Designing a minibinder against DinB

A tryptophan in a surface loop is the landmark of this site on the damage-inducible protein DinB from Bacteroidota. The site also includes a second loop bearing a tyrosine, and helices with charged, polar and nonpolar side chains.

Target sequence: MKQYFLKLYQYNQWANKRVLSALTRQHVNDEKILGLLGHIVAAQFLWLHRIKGLPPAQVKLWGGEYTLEQLTTMAEEAGRLWLEFVESTDNFNRELTYTNYTGDPYINNVEMIMIHLVNHSSYHRAQIAMQLRQKGFEPINTDFITYDRVITGQWKE

Starting binder, 77 residues: SLFSAEEIQEMVDFFVDVVKDVVDEKYGKGSPKAQLIVSLSKKILASGNKKFLSMALEGFSNDDFAEQVLEYHRKNN

Folding the sequences together gives this model.
């Protein structure tokens, strides 16, 4: 189980770096595109803090108005912290009780939360790809199978 | 609550704008259906409906949110 989560979270880190590289190379400063990436990264901090029992992360899930430089720093930190958590965790099959933004209590298995977070990130990266295409920028590919082809040497960068 | 009422409203407004892009792509920009979904989304979220607010802030897919908005409207009208 740890090896599957290592691969998933290494993928998620790679995918966010690929988005950031494309945004940087093309000088993208679009508020909606940056806001979608801000949402991806904010969710990573908020779920990690919930799982670890840390104080709430000081990030907005939406409308954070982060610059591309801030998003780069945040994404690198979130990626590092998640991989560190996966490496240090021996039990993914435990229940987490938490309170959402509306004050409602929920119980979710940590394994399911971790799967959700990767899927959530991929969903919103697809929205970023759509926004890039619609606004005349070069599209991005952050498919998981593309990642696997890259790390096995079948595809370049 | 982790955020002030103003901060929550800012997050909601951004989320609805993302929903607008999704439904415009799916149903056509400015179509009656796209406009209806956006209008209903604003009204439901402004009413403080906990289910829909949780969906918006907890990262549910925007397509699922839009479908749930339409379903809610049918059941209550």
């Amino acid at each position: 189980m740890k090896q599957y989560f290592l691969k998933l979270y290494q993928y998620n880190q790679w995918a966010n770096k690929r988005v950031l590289s494309a945004l940087t190379r093309q000088h993208v400063n679009d508020e909606k595109i940056l806001g979608l990436l801000g949402h991806i990264v904010a969710a990573q901090f908020l779920w990690l803090h919930r799982i670890k029992g840390l104080p709430p992360a000081q990030v907005k899930l939406w409308g954070g108005e982060y610059t591309l430089e801030q998003l780069t720093t945040m994404a690198e930190e979130a990626g590092r912290l998640w991989l560190e958590f996966v490496e240090s965790t021996d039990n993914f099959n435990r229940e987490l009780t938490y309170t959402n933004y509306t004050g409602d209590p929920y119980i979710n298995n940590v394994e399911m939360i971790m799967i959700h977070l990767v899927n959530h990130s991929s969903y919103h990266r697809a929205q970023i790809a759509m926004q890039l295409r619609q606004k005349g920028f070069e599209p991005i590919n952050t498919d998981f199978i593309t990642y696997d082809r890259v790390i096995t040497g079948q595809w370049k960068e | 609550s982790l955020f002030s009422a103003e901060e929550i409203q800012e997050m909601v407004d951004f989320f609805v704008d993302v929903v607008k892009d999704v439904v415009d792509e799916k149903y056509g920009k400015g179509s009656p259906k796209a406009q209806l979904i956006v209008s209903l989304s604003k009204k439901i979220l402004a009413s403080g409906n906990k289910k829909f607010l949780s969906m918006a802030l907890e990262g549910f897919s925007n397509d699922d949110f839009a479908e749930q908005v339409l379903e809610y409207h049918r059941k209550n009208n």

Every structure and binding effect described here is computed, not measured.

At the start, binder residues M11, F14, F15 and V18 of helix 1 gather around that tryptophan, target W62, while helix 3 meets the tyrosine, target Y101. Each mutant is made from the working design, meaning the best binder so far.

1. The M11G, E58D form of the binder is predicted to grip the target less tightly, and is dropped. Binder M11 originally rests on target L61 and W62, while binder E58 forms a salt bridge with target R50. Glycine removes the first side chain and aspartate shortens the second. Either could be responsible, and the mutant cannot be placed reliably on the target.

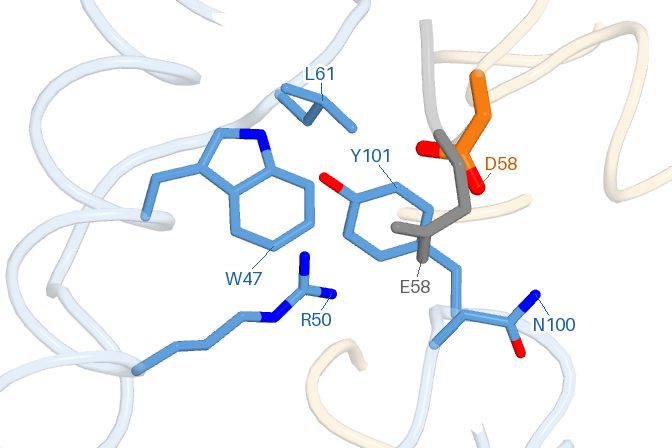
Binder E58D near target R50, N100 and Y101, with the old side chain gray, the new one orange and target residues blue. Each close-up shows one of several predicted models, with close polar atoms joined by dashes; only those that persist from model to model count as bonds in the text.

2. In the D17P mutant, predicted recognition of the target is poorer, so D17 stays. This aspartate pairs with target K32, whereas the mutant's contacts are uncertain. Proline has neither a charge nor a backbone NH, so it probably both costs the salt bridge and disturbs helix 1.

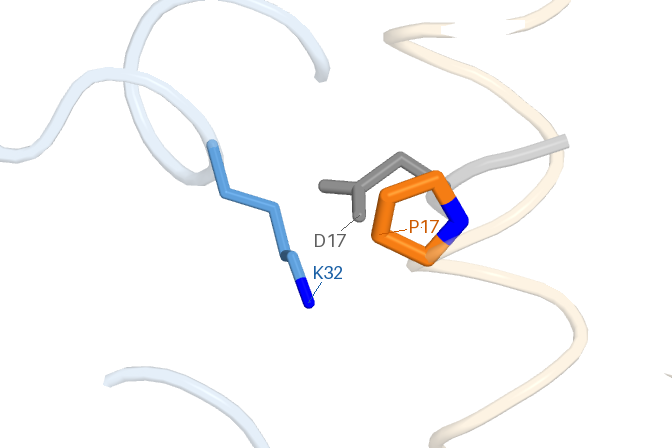
Binder D17P beside target K32.

3. Following F60M, the binder is predicted to bind more strongly. F60, in a binder loop, has no consistent partner, but methionine lies against target N119, H120 and Y123, with a backbone hydrogen bond to H124. A flexible chain may fit this helical surface where a rigid ring cannot. The mutation is kept.

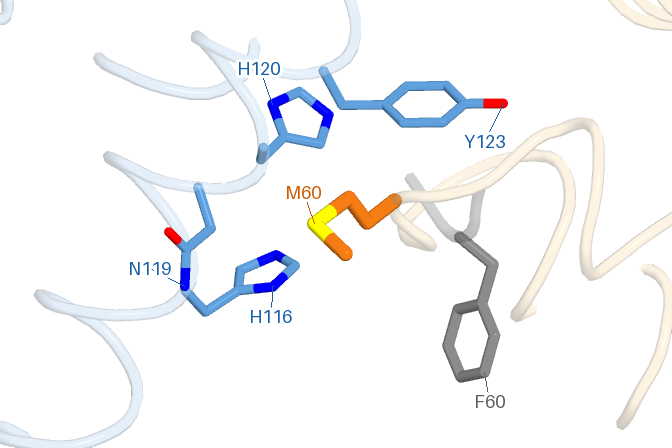
Binder F60M with target H116, N119, H120 and Y123.

4. Judged against the working design, the F3W mutant's computed hold is firmer, and W3 is carried forward. Near the binder's N-terminus, phenylalanine touches target V59, K60 and Y101, while tryptophan shows steady packing only with Y101. The larger ring may bury more surface, but these contacts do not explain the gain.

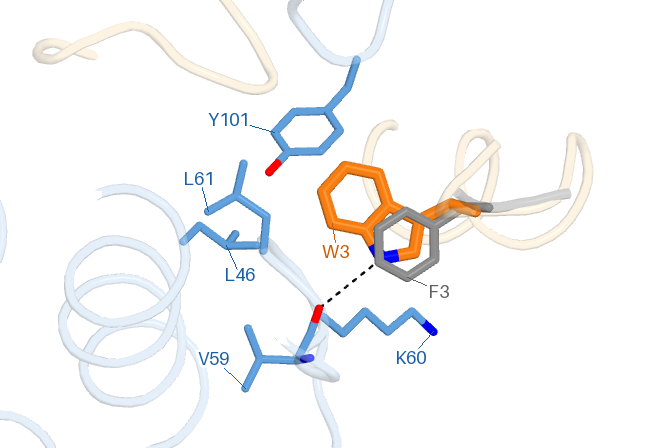
Binder F3W with target L46, V59, K60, L61 and Y101.

5. If V18L is introduced, binding is expected to weaken. Valine in helix 1 contacts target L36 and W62, and leucine adds K32. Elsewhere, however, binder E25 loses its packing with target M130, and binder D63 its backbone hydrogen bond to target Y123. The extra bulk may shift the binder in this setting. V18 stays.

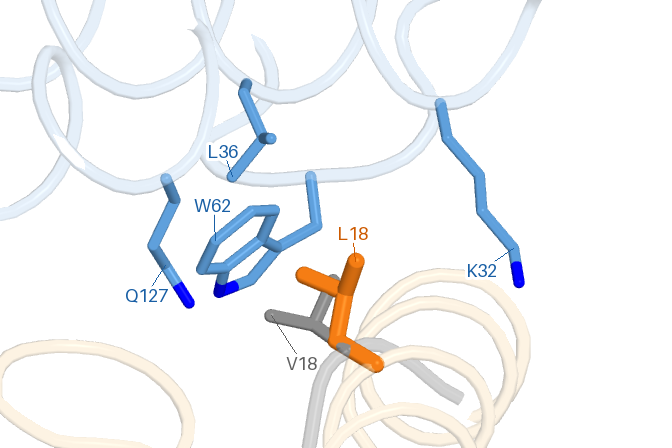
Binder V18L among target K32, L36, W62 and Q127.

6. The E6K, L57F form is modelled to grip more tightly and becomes the working design. Binder position 6 makes no lasting contact before or after. In helix 3, L57 only grazes target H39, L61 and W62, whereas phenylalanine settles against L61, W62 and Y101, spanning both target loops. Binder M11 also gains packing with target L61, and several hydrogen bonds rearrange. The ring is the likelier contributor, though this pair alone cannot show it.

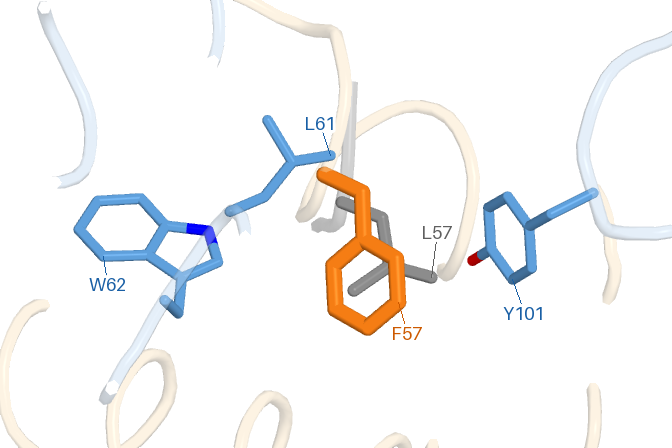
Binder L57F with target L61, W62 and Y101.

7. In the F57L mutant, predicted recognition is far poorer. Leucine merely brushes target L61, giving up W62 and Y101, and the salt bridge from binder K50 to target D104 disappears. Because binder K6 remains, this reversal isolates position 57 and supports the value of an aromatic ring between the loops. F57 is retained.

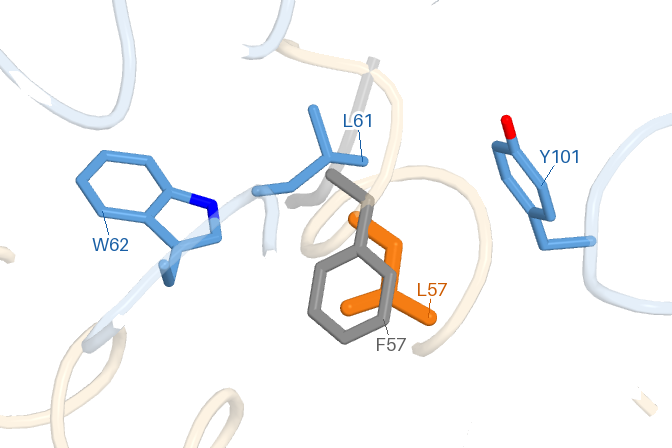
Binder F57L with target L61, W62 and Y101.

8. Following M11L, the binder is predicted to bind much more weakly, so M11 stays. Methionine lies along target K60, L61 and W62; with leucine, no dependable binding arrangement emerges. Both are hydrophobic, which suggests that methionine's reach and unbranched shape matter here.

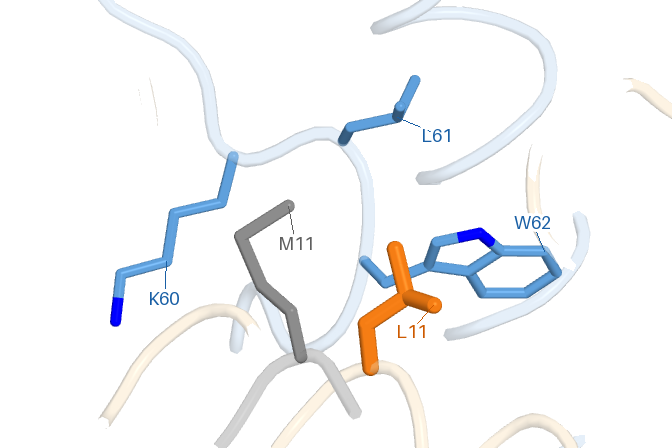
Binder M11L with target K60, L61 and W62.

9. Compared with the working design, the F15Y mutant's modelled hold is far looser, and it is discarded. Either ring contacts target W62, but binder L2 and M11 lose their packing with target P56 and L61 respectively, and binder W3 loses a hydrogen bond to the backbone of target V59. The added hydroxyl may be hard to accommodate in this nonpolar cluster.

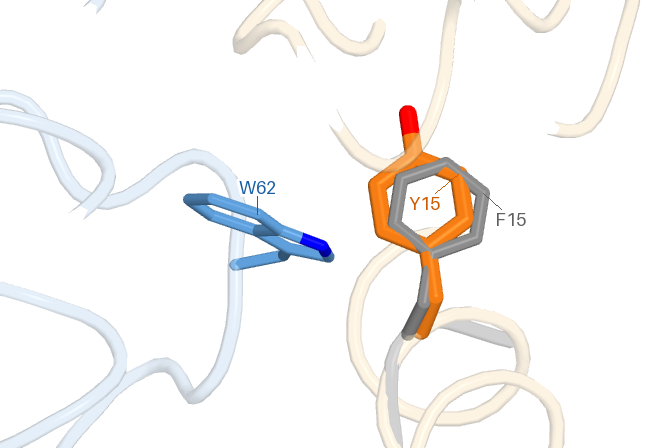
Binder F15Y beside target W62, with the old binder laid onto the new pose.

10. If A56W and D63L are introduced, binding is expected to weaken sharply. Binder A56 and D63 make backbone hydrogen bonds to target W62 and Y123 respectively, and the mutant's placement is uncertain. Tryptophan may be too large for so close an approach, although the loss of aspartate could also matter. Neither mutation is kept.

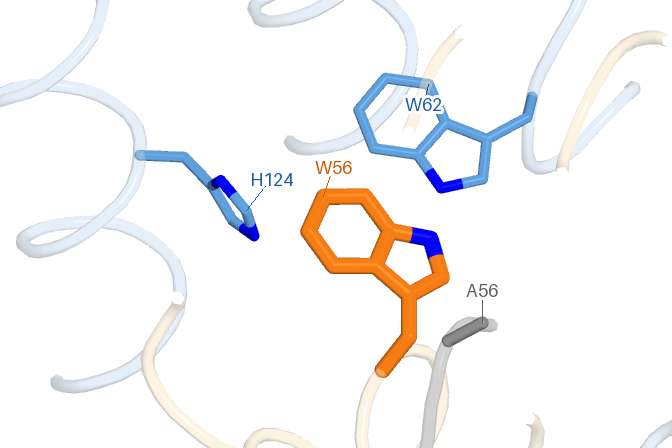
Binder A56W near target W62 and H124.

11. The E58Q, M60Y form is predicted to grip far less tightly and is set aside. Glutamine lacks the charge that pairs binder E58 with target R50, while tyrosine restores a ring where binder M60 fits against target N119, H120 and Y123. Both are plausible costs, but they come together and leave no trustworthy structure to inspect.

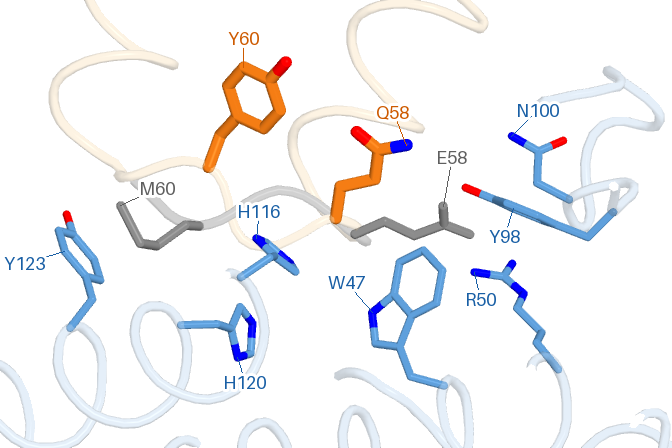
Binder E58Q and M60Y laid onto the earlier design's pose, near target R50, H116, H120 and Y123.

12. In the S54D, N62M mutant, computed recognition is better, and both mutations join the working design. Binder S54 only skims the target, while aspartate hydrogen-bonds to target N100. In helix 4, methionine gives up asparagine's hydrogen bond to target Q127, keeps the backbone bond to target Y123 and adds packing against target W62. The gain could come from the polar contact, the nonpolar one or both.

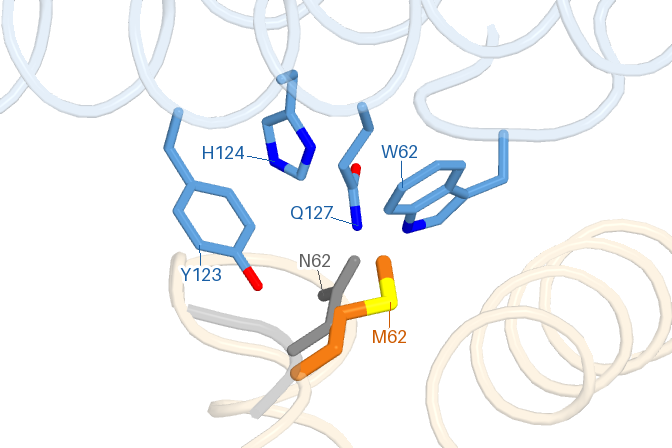
Binder N62M with target W62, Y123, H124 and Q127.

13. Following F14H and D63W, predicted binding is much weaker, and both are rejected. Binder F14 covers target E31, K32, G35, W62 and G63, whereas binder D63 now hardly reaches target Y123. The mutant has no well-defined position. A smaller, more polar histidine may cover that patch poorly, but the bulky new tryptophan could also interfere.

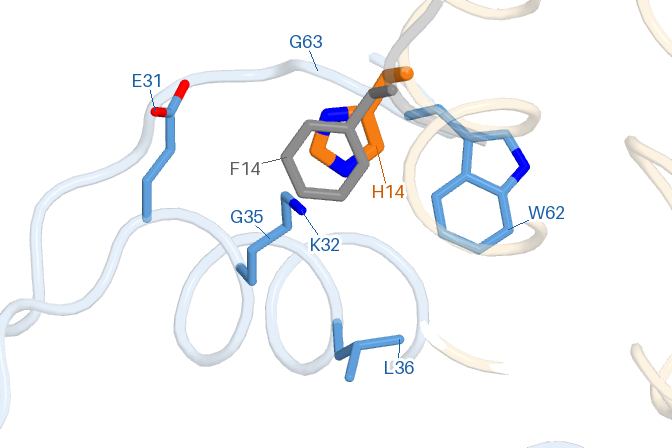
Binder F14H with target E31, K32, G35, W62 and G63.

14. Against the present working design, the V18L mutant's predicted hold is neither clearly firmer nor looser, so valine stays. Leucine keeps target K32 and L36 and adds W62, while binder E25 loses its hydrogen bond to target Q134. The same mutation is unfavorable in mutant 5, so its effect appears to depend on the surrounding sequence.

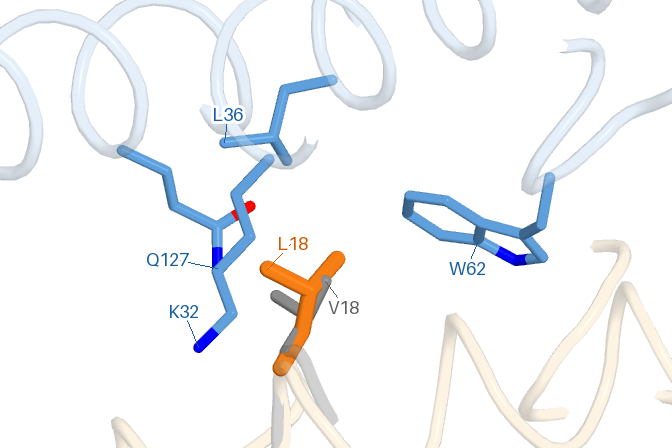
Binder V18L with target K32, L36, W62 and Q127.

15. If E10D and V22G are introduced, binding is expected to weaken greatly. Aspartate keeps the charge of binder E10 but loses its salt bridge to target K60, presumably for lack of reach. Glycine removes a faint contact with target Q127 and may destabilize helix 1. Their effects cannot be separated, and neither is adopted.

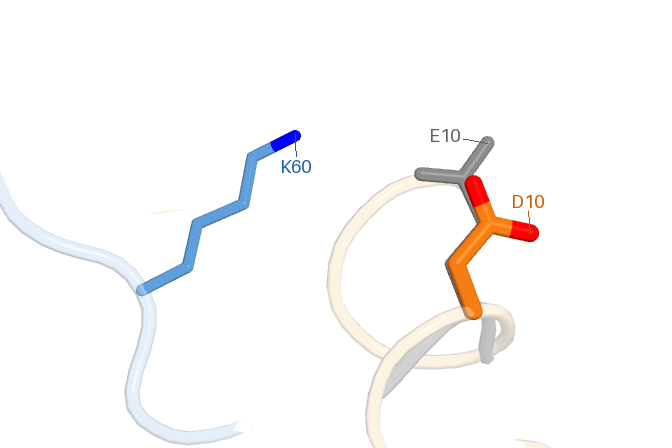
Binder E10D beside target K60.

16. The A56Y, E58P form is computed to grip far less tightly, leaving the working design unchanged. Its contacts cannot be assigned with confidence. Tyrosine may crowd the spot where binder A56 hydrogen-bonds to target W62, while proline removes the charge facing target R50 and may distort helix 3.

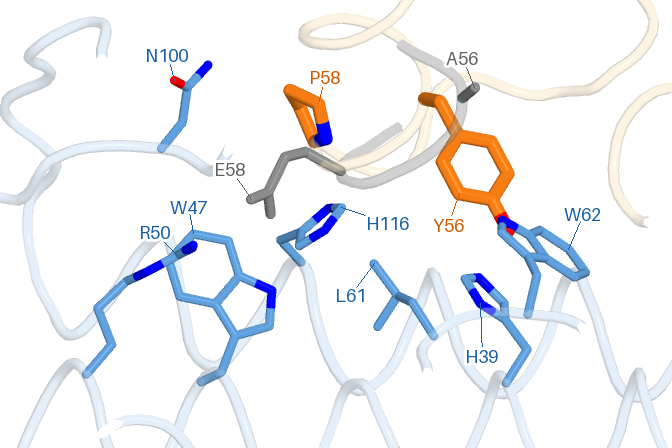
Binder A56Y and E58P laid onto the earlier design's pose, near target W47, R50, L61 and W62.

The best design overall is mutant 12, which carries F3W, E6K, S54D, L57F, F60M and N62M and is predicted to bind far better than the starting binder.

Final sequence: SLWSAKEIQEMVDFFVDVVKDVVDEKYGKGSPKAQLIVSLSKKILASGNKKFLDMAFEGMSMDDFAEQVLEYHRKNN

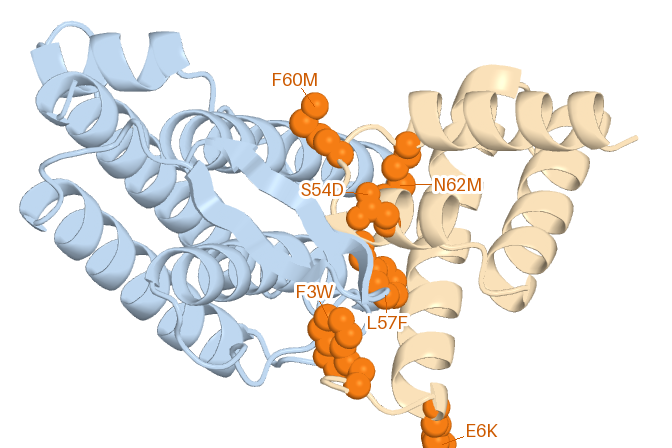
The final complex, with the target pale blue, the binder pale orange and side chains that differ from the start as orange spheres.

The predictions favor a closely fitted nonpolar surface around target L61, W62 and Y101. On the binder, single mutations support tryptophan at 3, methionine at 11 and phenylalanine at 15 and 57, along with a flexible methionine at 60 against target H120 and Y123. Valine suffices at 18. Binder F14, D54, M62 and the small A56 also suit the site, though their evidence comes from paired mutations.

Around this core, the favored design sets acids against the target's basic residues: binder E10 against K60, D17 and D21 against K32, and E58 against R50. The predictions argue against leucine at 11 or 57 and tyrosine at 15. With less certainty about individual causes, they also discourage shortening or neutralizing the acids at 10 and 58, adding bulk at 56, and putting proline or glycine into the contacting helices.